Biochemist: This site is mostly beta strand, with exposed backbone that needs hydrogen-bond partners and small hydrophobic patches lying among acidic side chains. How does a nanobody satisfy both? The target is the LtfC/p132/Gp6 beta-sandwich domain-containing protein from Nocardia, possibly just one domain of it.

The target sequence is: MTIGHQPLVDALVLVTGQDFIHEIVMPPGETVPAGTTCALVIYDRAGDIAAEWPATVTSNAIGWDVDAAVADTINIPATYRIYVHYSDGADFCWYRGHVVRD

The starting nanobody is: QVQLVESGGGLVQAGGSLRLSCAASGFTFSRYSMAWFRRAPGKEREFVAYIGSITGYTEYTDSVKGRFTISRDHAKNTVSLQMNSLRPEDTAVYYCAKVDSGNYRSSDYWGQGTRVTVSA

Structural biologist: All structures and binding outcomes here are computed predictions, not measurements. Numbering runs sequentially along each chain, without an antibody scheme. Initially, the binder's CDR1 lies against target T37 and H85, CDR2 gathers around target E52, and CDR3 covers target P54 and reaches D65. Each step modifies the best design so far, the parent sequence.

Biochemist: Does S33N render the binder less effective at binding the target?

Structural biologist: Yes, it is predicted to be less effective. Binder S33, in CDR1, only grazes target E52 and P54, and with asparagine there is no reliable pose. The larger amide may lack room, though such light contacts leave the cause uncertain. Serine stays.

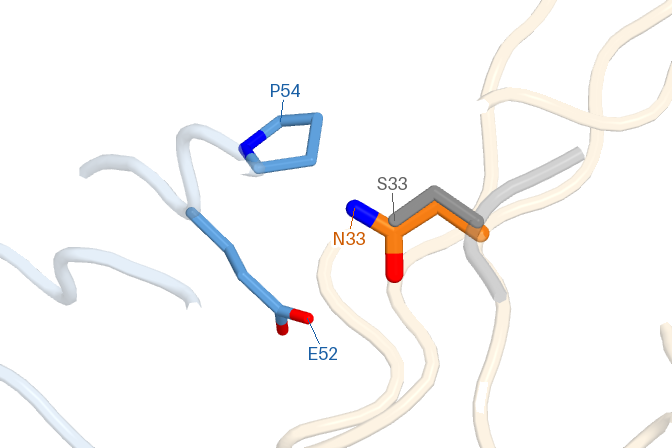
Binder S33N beside target E52 and P54, with the old side chain gray, the new one orange and the target's residues blue. The close-ups each come from a single predicted structure, whose polar contacts are dashed; the description keeps to bonds found in a majority of the models.

Biochemist: Does R31E/G102L/N103E cost us anything in binding?

Structural biologist: Yes, much of the predicted binding is lost. Binder R31 forms a salt bridge with target D91. In CDR3, the G102 backbone hydrogen-bonds to target T56 and D65, and N103 rests against that aspartate. The variant cannot be placed confidently. Two new carboxylates near target acids could be repelled, and leucine could crowd the backbone pairing.

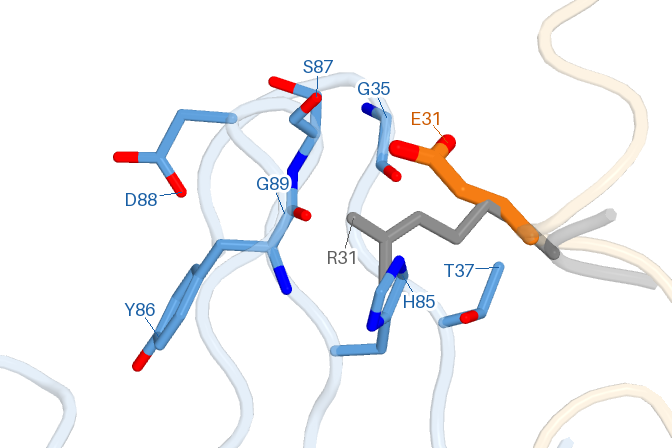
Binder R31E with target T37, H85, Y86 and D88.

Biochemist: How does binding shift, if at all, with G102F/N103S?

Structural biologist: It shifts sharply downward in the prediction, leaving no dependable pose. Glycine probably lets CDR3 approach the backbone of target D65 closely, which a phenyl ring could prevent. Shortening binder N103 may also remove its contact with D65.

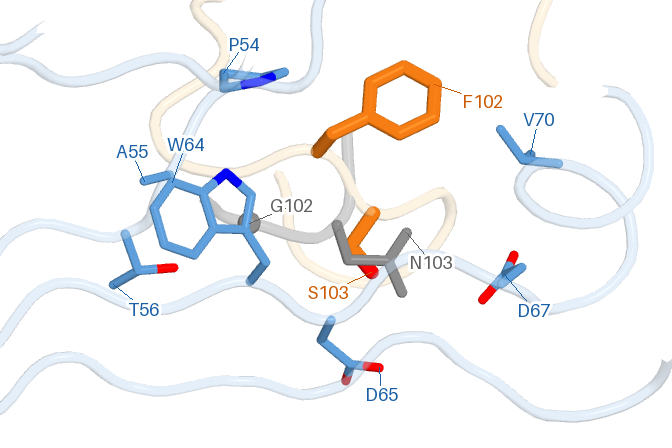
Binder G102F/N103S, overlaid on the parent's pose, with target T56, W64 and D65.

Biochemist: True or false: compared with the parent sequence, S53R/G102M changes binding very little.

Structural biologist: False; modelled binding deteriorates greatly. Binder S53, in CDR2, makes a backbone hydrogen bond to target E52, while G102 pairs with target D65. No convincing complex emerges for the variant. Even flexible methionine may be too bulky at 102, but the arginine could contribute too.

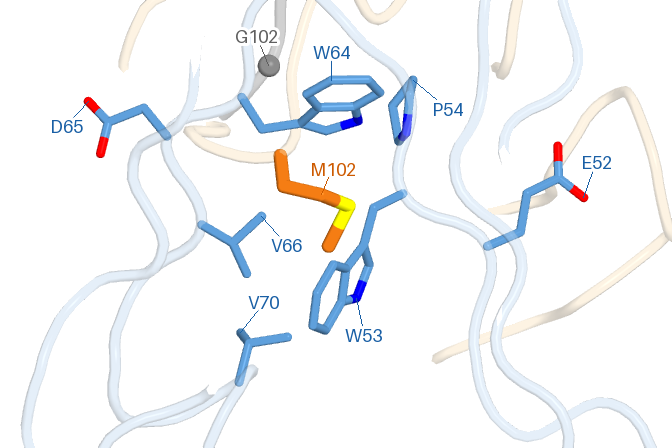
Binder G102M, overlaid on the parent's pose, with target W53, P54, W64 and D65.

Biochemist: Does R31T/S53D make the binder less effective?

Structural biologist: Yes, far less effective by prediction, with no trustworthy pose. Threonine cannot reproduce the salt bridge from binder R31 to target D91, and aspartate at binder 53 would bring negative charge near target E52. Either could matter.

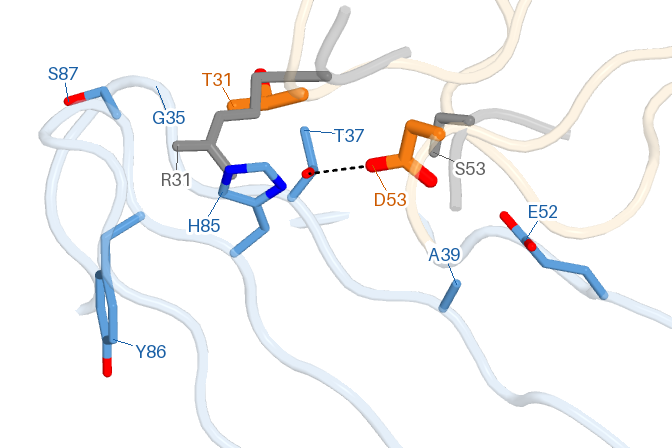
Binder R31T/S53D with target T37, A39, E52 and H85.

Biochemist: Is there a binding cost to S53Y/I54T/Y57R?

Structural biologist: No cost; predicted binding roughly holds. Binder Y53 keeps the backbone bond to target E52 and adds contact with H85. T54 gives up isoleucine's contact with target A39, but reaches V41 and Y83 and hydrogen-bonds to H85. Where binder Y57 lies along target I49 through E52, arginine loses E52 and bonds to the I49 and A50 backbone. Gains and losses may cancel, and the parent sequence is unchanged.

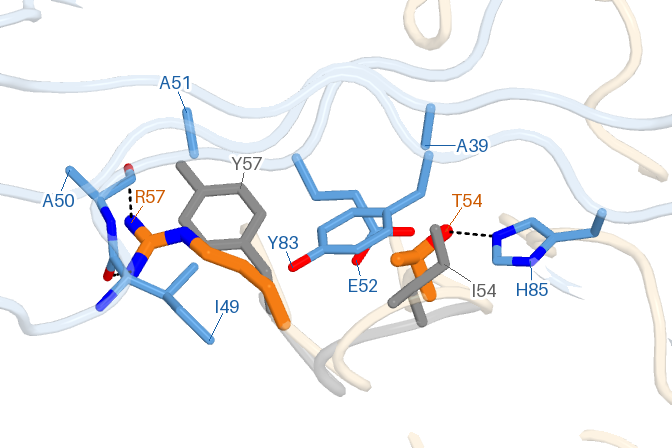
Binder I54T/Y57R with target I49, A50, E52, Y83 and H85.

Biochemist: Can you tell me how binding shifts with Y57N/G102V?

Structural biologist: Computed binding drops steeply, and the variant has no reliable placement. Asparagine is unlikely to cover target I49 through E52 as the binder's tyrosine ring does. Valine, branched close to the backbone, may also disturb the hydrogen bonds from binder G102 to target T56 and D65.

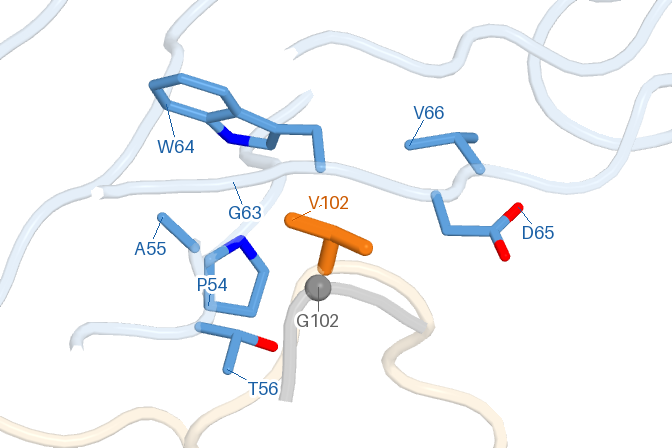
Binder G102V with target T56, G63, W64 and D65.

Biochemist: True or false: T55N/G102V makes little difference to binding.

Structural biologist: False; predicted binding is far worse, again without a credible pose. Binder T55 suits its mixed surroundings, touching hydrophobic target V41 and I49 while hydrogen-bonding to E52. Asparagine lacks its methyl group. Every replacement of binder G102 accompanies a large loss, which casts suspicion there, although none is made alone.

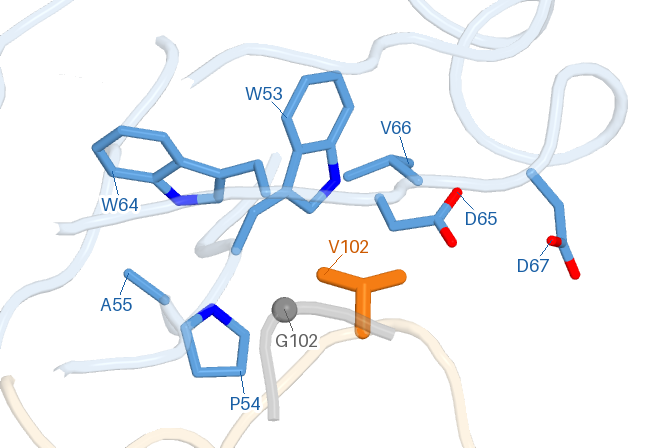
Binder G102V, overlaid on the parent's pose, with target P54, W64, D65 and V66.

Biochemist: Does R31H/G56F/V99I leave the binder less effective?

Structural biologist: No, it is predicted to be more effective, and becomes the parent sequence. Binder H31 still lies against target T37 and H85, but loses arginine's salt bridge to D91 and bond to the Y86 backbone. Binder F56, like the glycine, scarcely meets target E52, and I99, like the valine, sits against target P54. Isoleucine might fit the proline better, or phenylalanine might alter the CDR2 loop, but the contacts don't explain the gain.

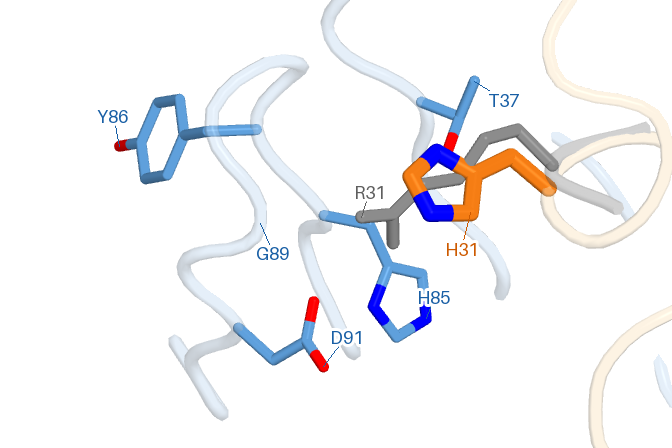
Binder R31H with target T37, H85, Y86 and D91.

Biochemist: Does S101F cost us any binding?

Structural biologist: Yes, modelled binding is lost, so serine stays. Either residue at this CDR3 position only skims target P54, A55 and T56. The ring apparently adds hydrophobic surface without finding anywhere to bury it.

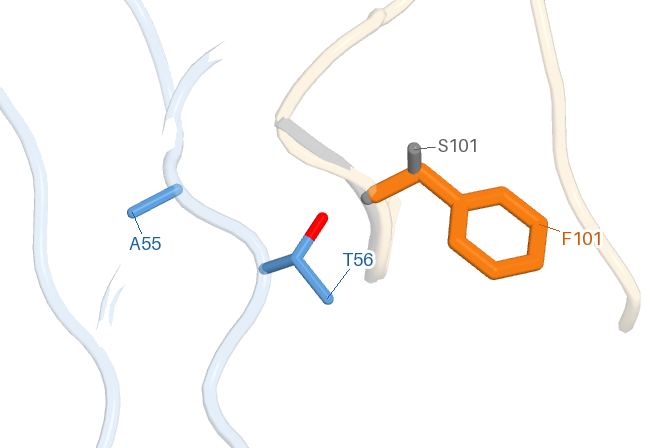
Binder S101F beside target A55 and T56.

Biochemist: Which way, if any, does binding move with Y32L/F56N/I99R?

Structural biologist: Far downward in the prediction, with no dependable complex. In the parent sequence, Y32 leans on target T37, I99 leans on target P54, and F56 is marginal. A long, charged arginine seems a poor partner for the proline ring, but two aromatic side chains disappear alongside, so the blame cannot be assigned.

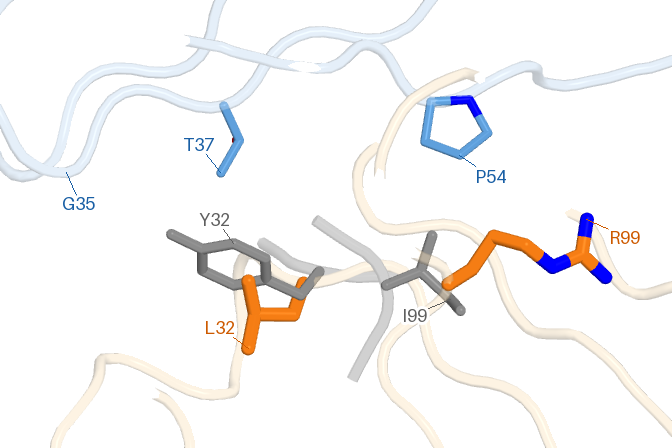
Binder Y32L/I99R with target G35, T37 and P54.

Biochemist: True or false: G52Y changes binding very little.

Structural biologist: False; computed binding deteriorates severely. Binder G52 hardly contacts target E52, yet this substitution alone leaves the pose unresolved. Glycine may provide the space or backbone shape that lets the following CDR2 residues hydrogen-bond to that glutamate. A residue can matter while making little contact itself.

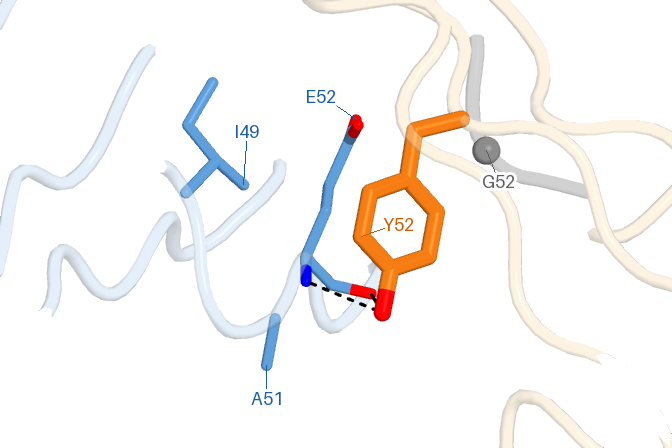
Binder G52Y with target I49, A51 and E52.

Biochemist: Is the binder less effective with S101V?

Structural biologist: Yes, it is expected to be less effective. Valine, like serine, stays at the fringe of target P54, A55 and T56. Two hydrophobic residues of different sizes now fare worse here, suggesting that the loop prefers a small polar one, though the contacts show no cause.

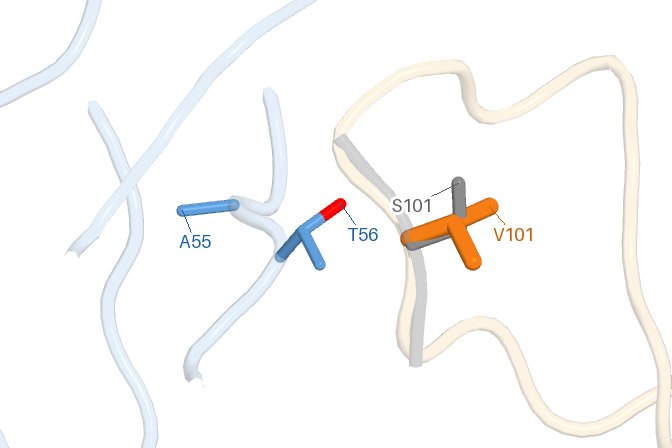
Binder S101V beside target A55 and T56.

Biochemist: Does S53Y alone cost us anything?

Structural biologist: No, it gains predicted binding and joins the parent sequence. Tyrosine retains serine's backbone bond to target E52, settles against A39 and H85, and hydrogen-bonds to T37 and H85. A ring with a polar tip seems well matched to this partly polar patch. Elsewhere, binder I54 gains contact with target V41, while binder Y57 loses a bond to the target A50 backbone and binder Y104 leaves target V70. The earlier neutral result with S53Y involves other substitutions and a different parent, either of which could mask its benefit.

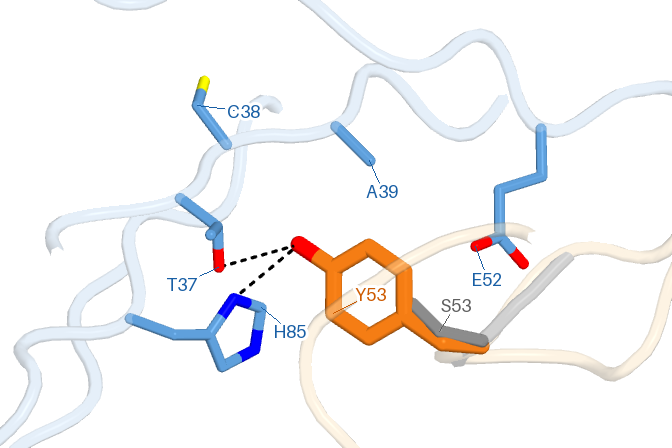
Binder S53Y with target T37, A39, E52 and H85.

Biochemist: How does binding shift, if at all, with Y53D/D100T?

Structural biologist: It doesn't shift appreciably in the prediction, so neither substitution is kept at this step. Binder D53 preserves the backbone bond to target E52 and a hydrogen bond to H85, but loses the ring's contacts and sits near E52's like charge. Binder I54 also loses target V41 and H85. In CDR3, residue 100 only brushes target A55 and T56 either way. The contacts don't explain why these losses are tolerated.

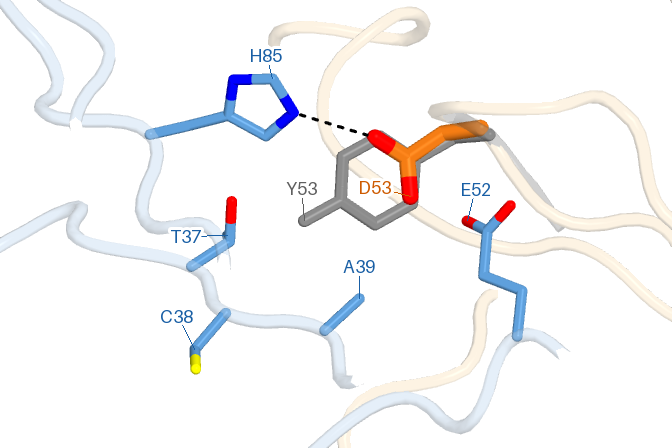
Binder Y53D with target T37, A39, E52 and H85.

Biochemist: True or false: against the parent sequence, H31R/D100T changes binding very little.

Structural biologist: False; predicted binding improves, and both are carried forward. Binder R31 regains the salt bridge to target D91, keeping the backbone bond to T37 and contact with H85, though it no longer packs against T37. Binder T100 remains peripheral, near target A55, T56 and now V57. The salt bridge is an appealing explanation, but removing an aspartate may also help against an acidic site.

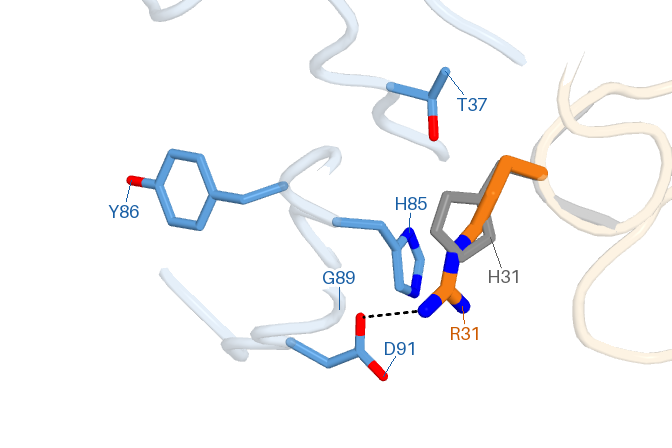
Binder H31R with target T37, H85, Y86 and D91.

Biochemist: Does T100L render the binder less effective?

Structural biologist: Yes, less effective as modelled, so threonine stays. Leucine remains at the edge of target A55 and T56 and loses threonine's faint contact with V57. As at binder 101, extra hydrophobic bulk seems to find no pocket.

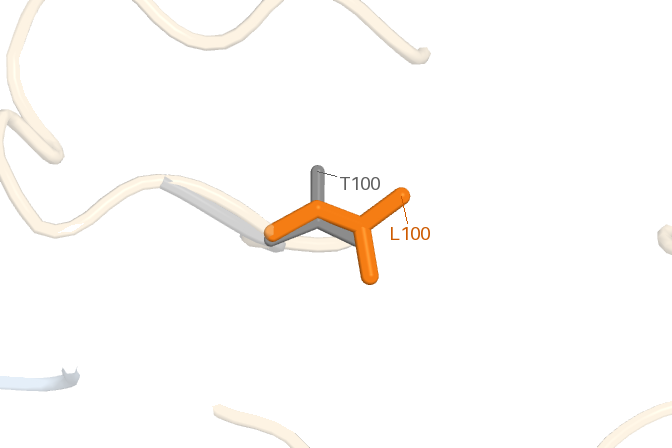
Binder T100L, with no target residue close enough to be drawn.

Biochemist: Do we give up any binding with S33Y/G52N/I54H?

Structural biologist: Yes, a great deal by prediction, and no reliable pose remains. In the parent sequence, S33 now rests on target P54, G52 lies beside target E52, and I54 nestles among target V41, E52, Y83 and H85. Enlarging binder 33 and 52 echoes the earlier losses at those positions, and histidine may fit poorly where isoleucine sits. Their separate effects are unknown.

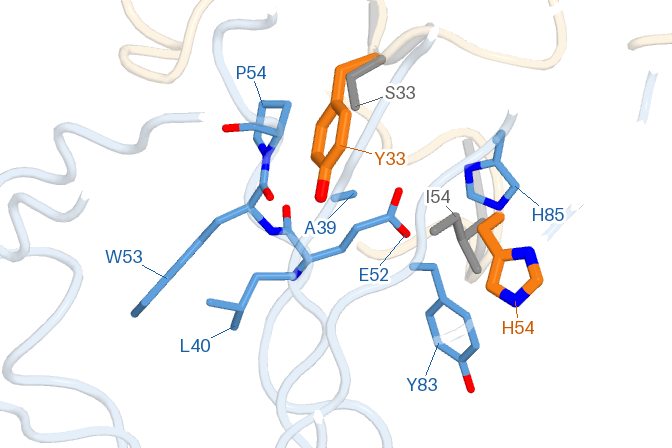
Binder S33Y/I54H, overlaid on the parent's pose, with target E52, P54, Y83 and H85.

Biochemist: Which design comes out best overall?

Structural biologist: The one carrying S53Y/G56F/V99I/D100T, with position 31 back at its original arginine. It is predicted to bind far better than the start, with moderate confidence in the interface.

Its sequence is: QVQLVESGGGLVQAGGSLRLSCAASGFTFSRYSMAWFRRAPGKEREFVAYIGYITFYTEYTDSVKGRFTISRDHAKNTVSLQMNSLRPEDTAVYYCAKITSGNYRSSDYWGQGTRVTVSA

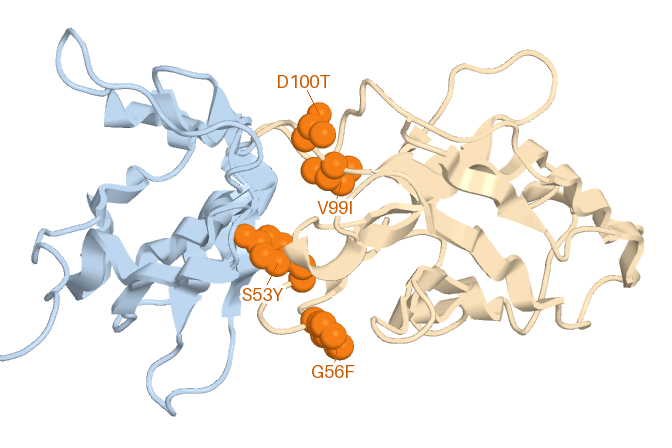
The whole final complex, with the target pale blue, the binder pale orange and the S53Y/G56F/V99I/D100T side chains as orange spheres.

Biochemist: So what does this target want from a binder?

Structural biologist: The predictions favor a CDR2 that surrounds target E52 with hydrogen bonds, from binder Y50, the backbone of 53 through 55, and the T55 hydroxyl. Binder I54, T55 and Y57 cover the neighboring hydrophobic surface, although T54 and R57 are tolerated alongside Y53. Tyrosine at 53, reaching target T37, A39 and H85, is the only gain traced to a single substitution.

On either side, they favor arginine at binder 31 facing target D91, and binder I99 and Y104 against target P54. Glycine at binder 102 appears to allow backbone pairing with target D65. Binder F56, I99 and T100 all arrive with other substitutions, so their individual value is uncertain.

The predictions argue against enlarging binder S33, G52 and probably G102, and against hydrophobic replacements for T100 or S101. Added bulk seems most useful where the target offers a surface to cover and a hydrogen-bond partner, while the tight approaches are best left small.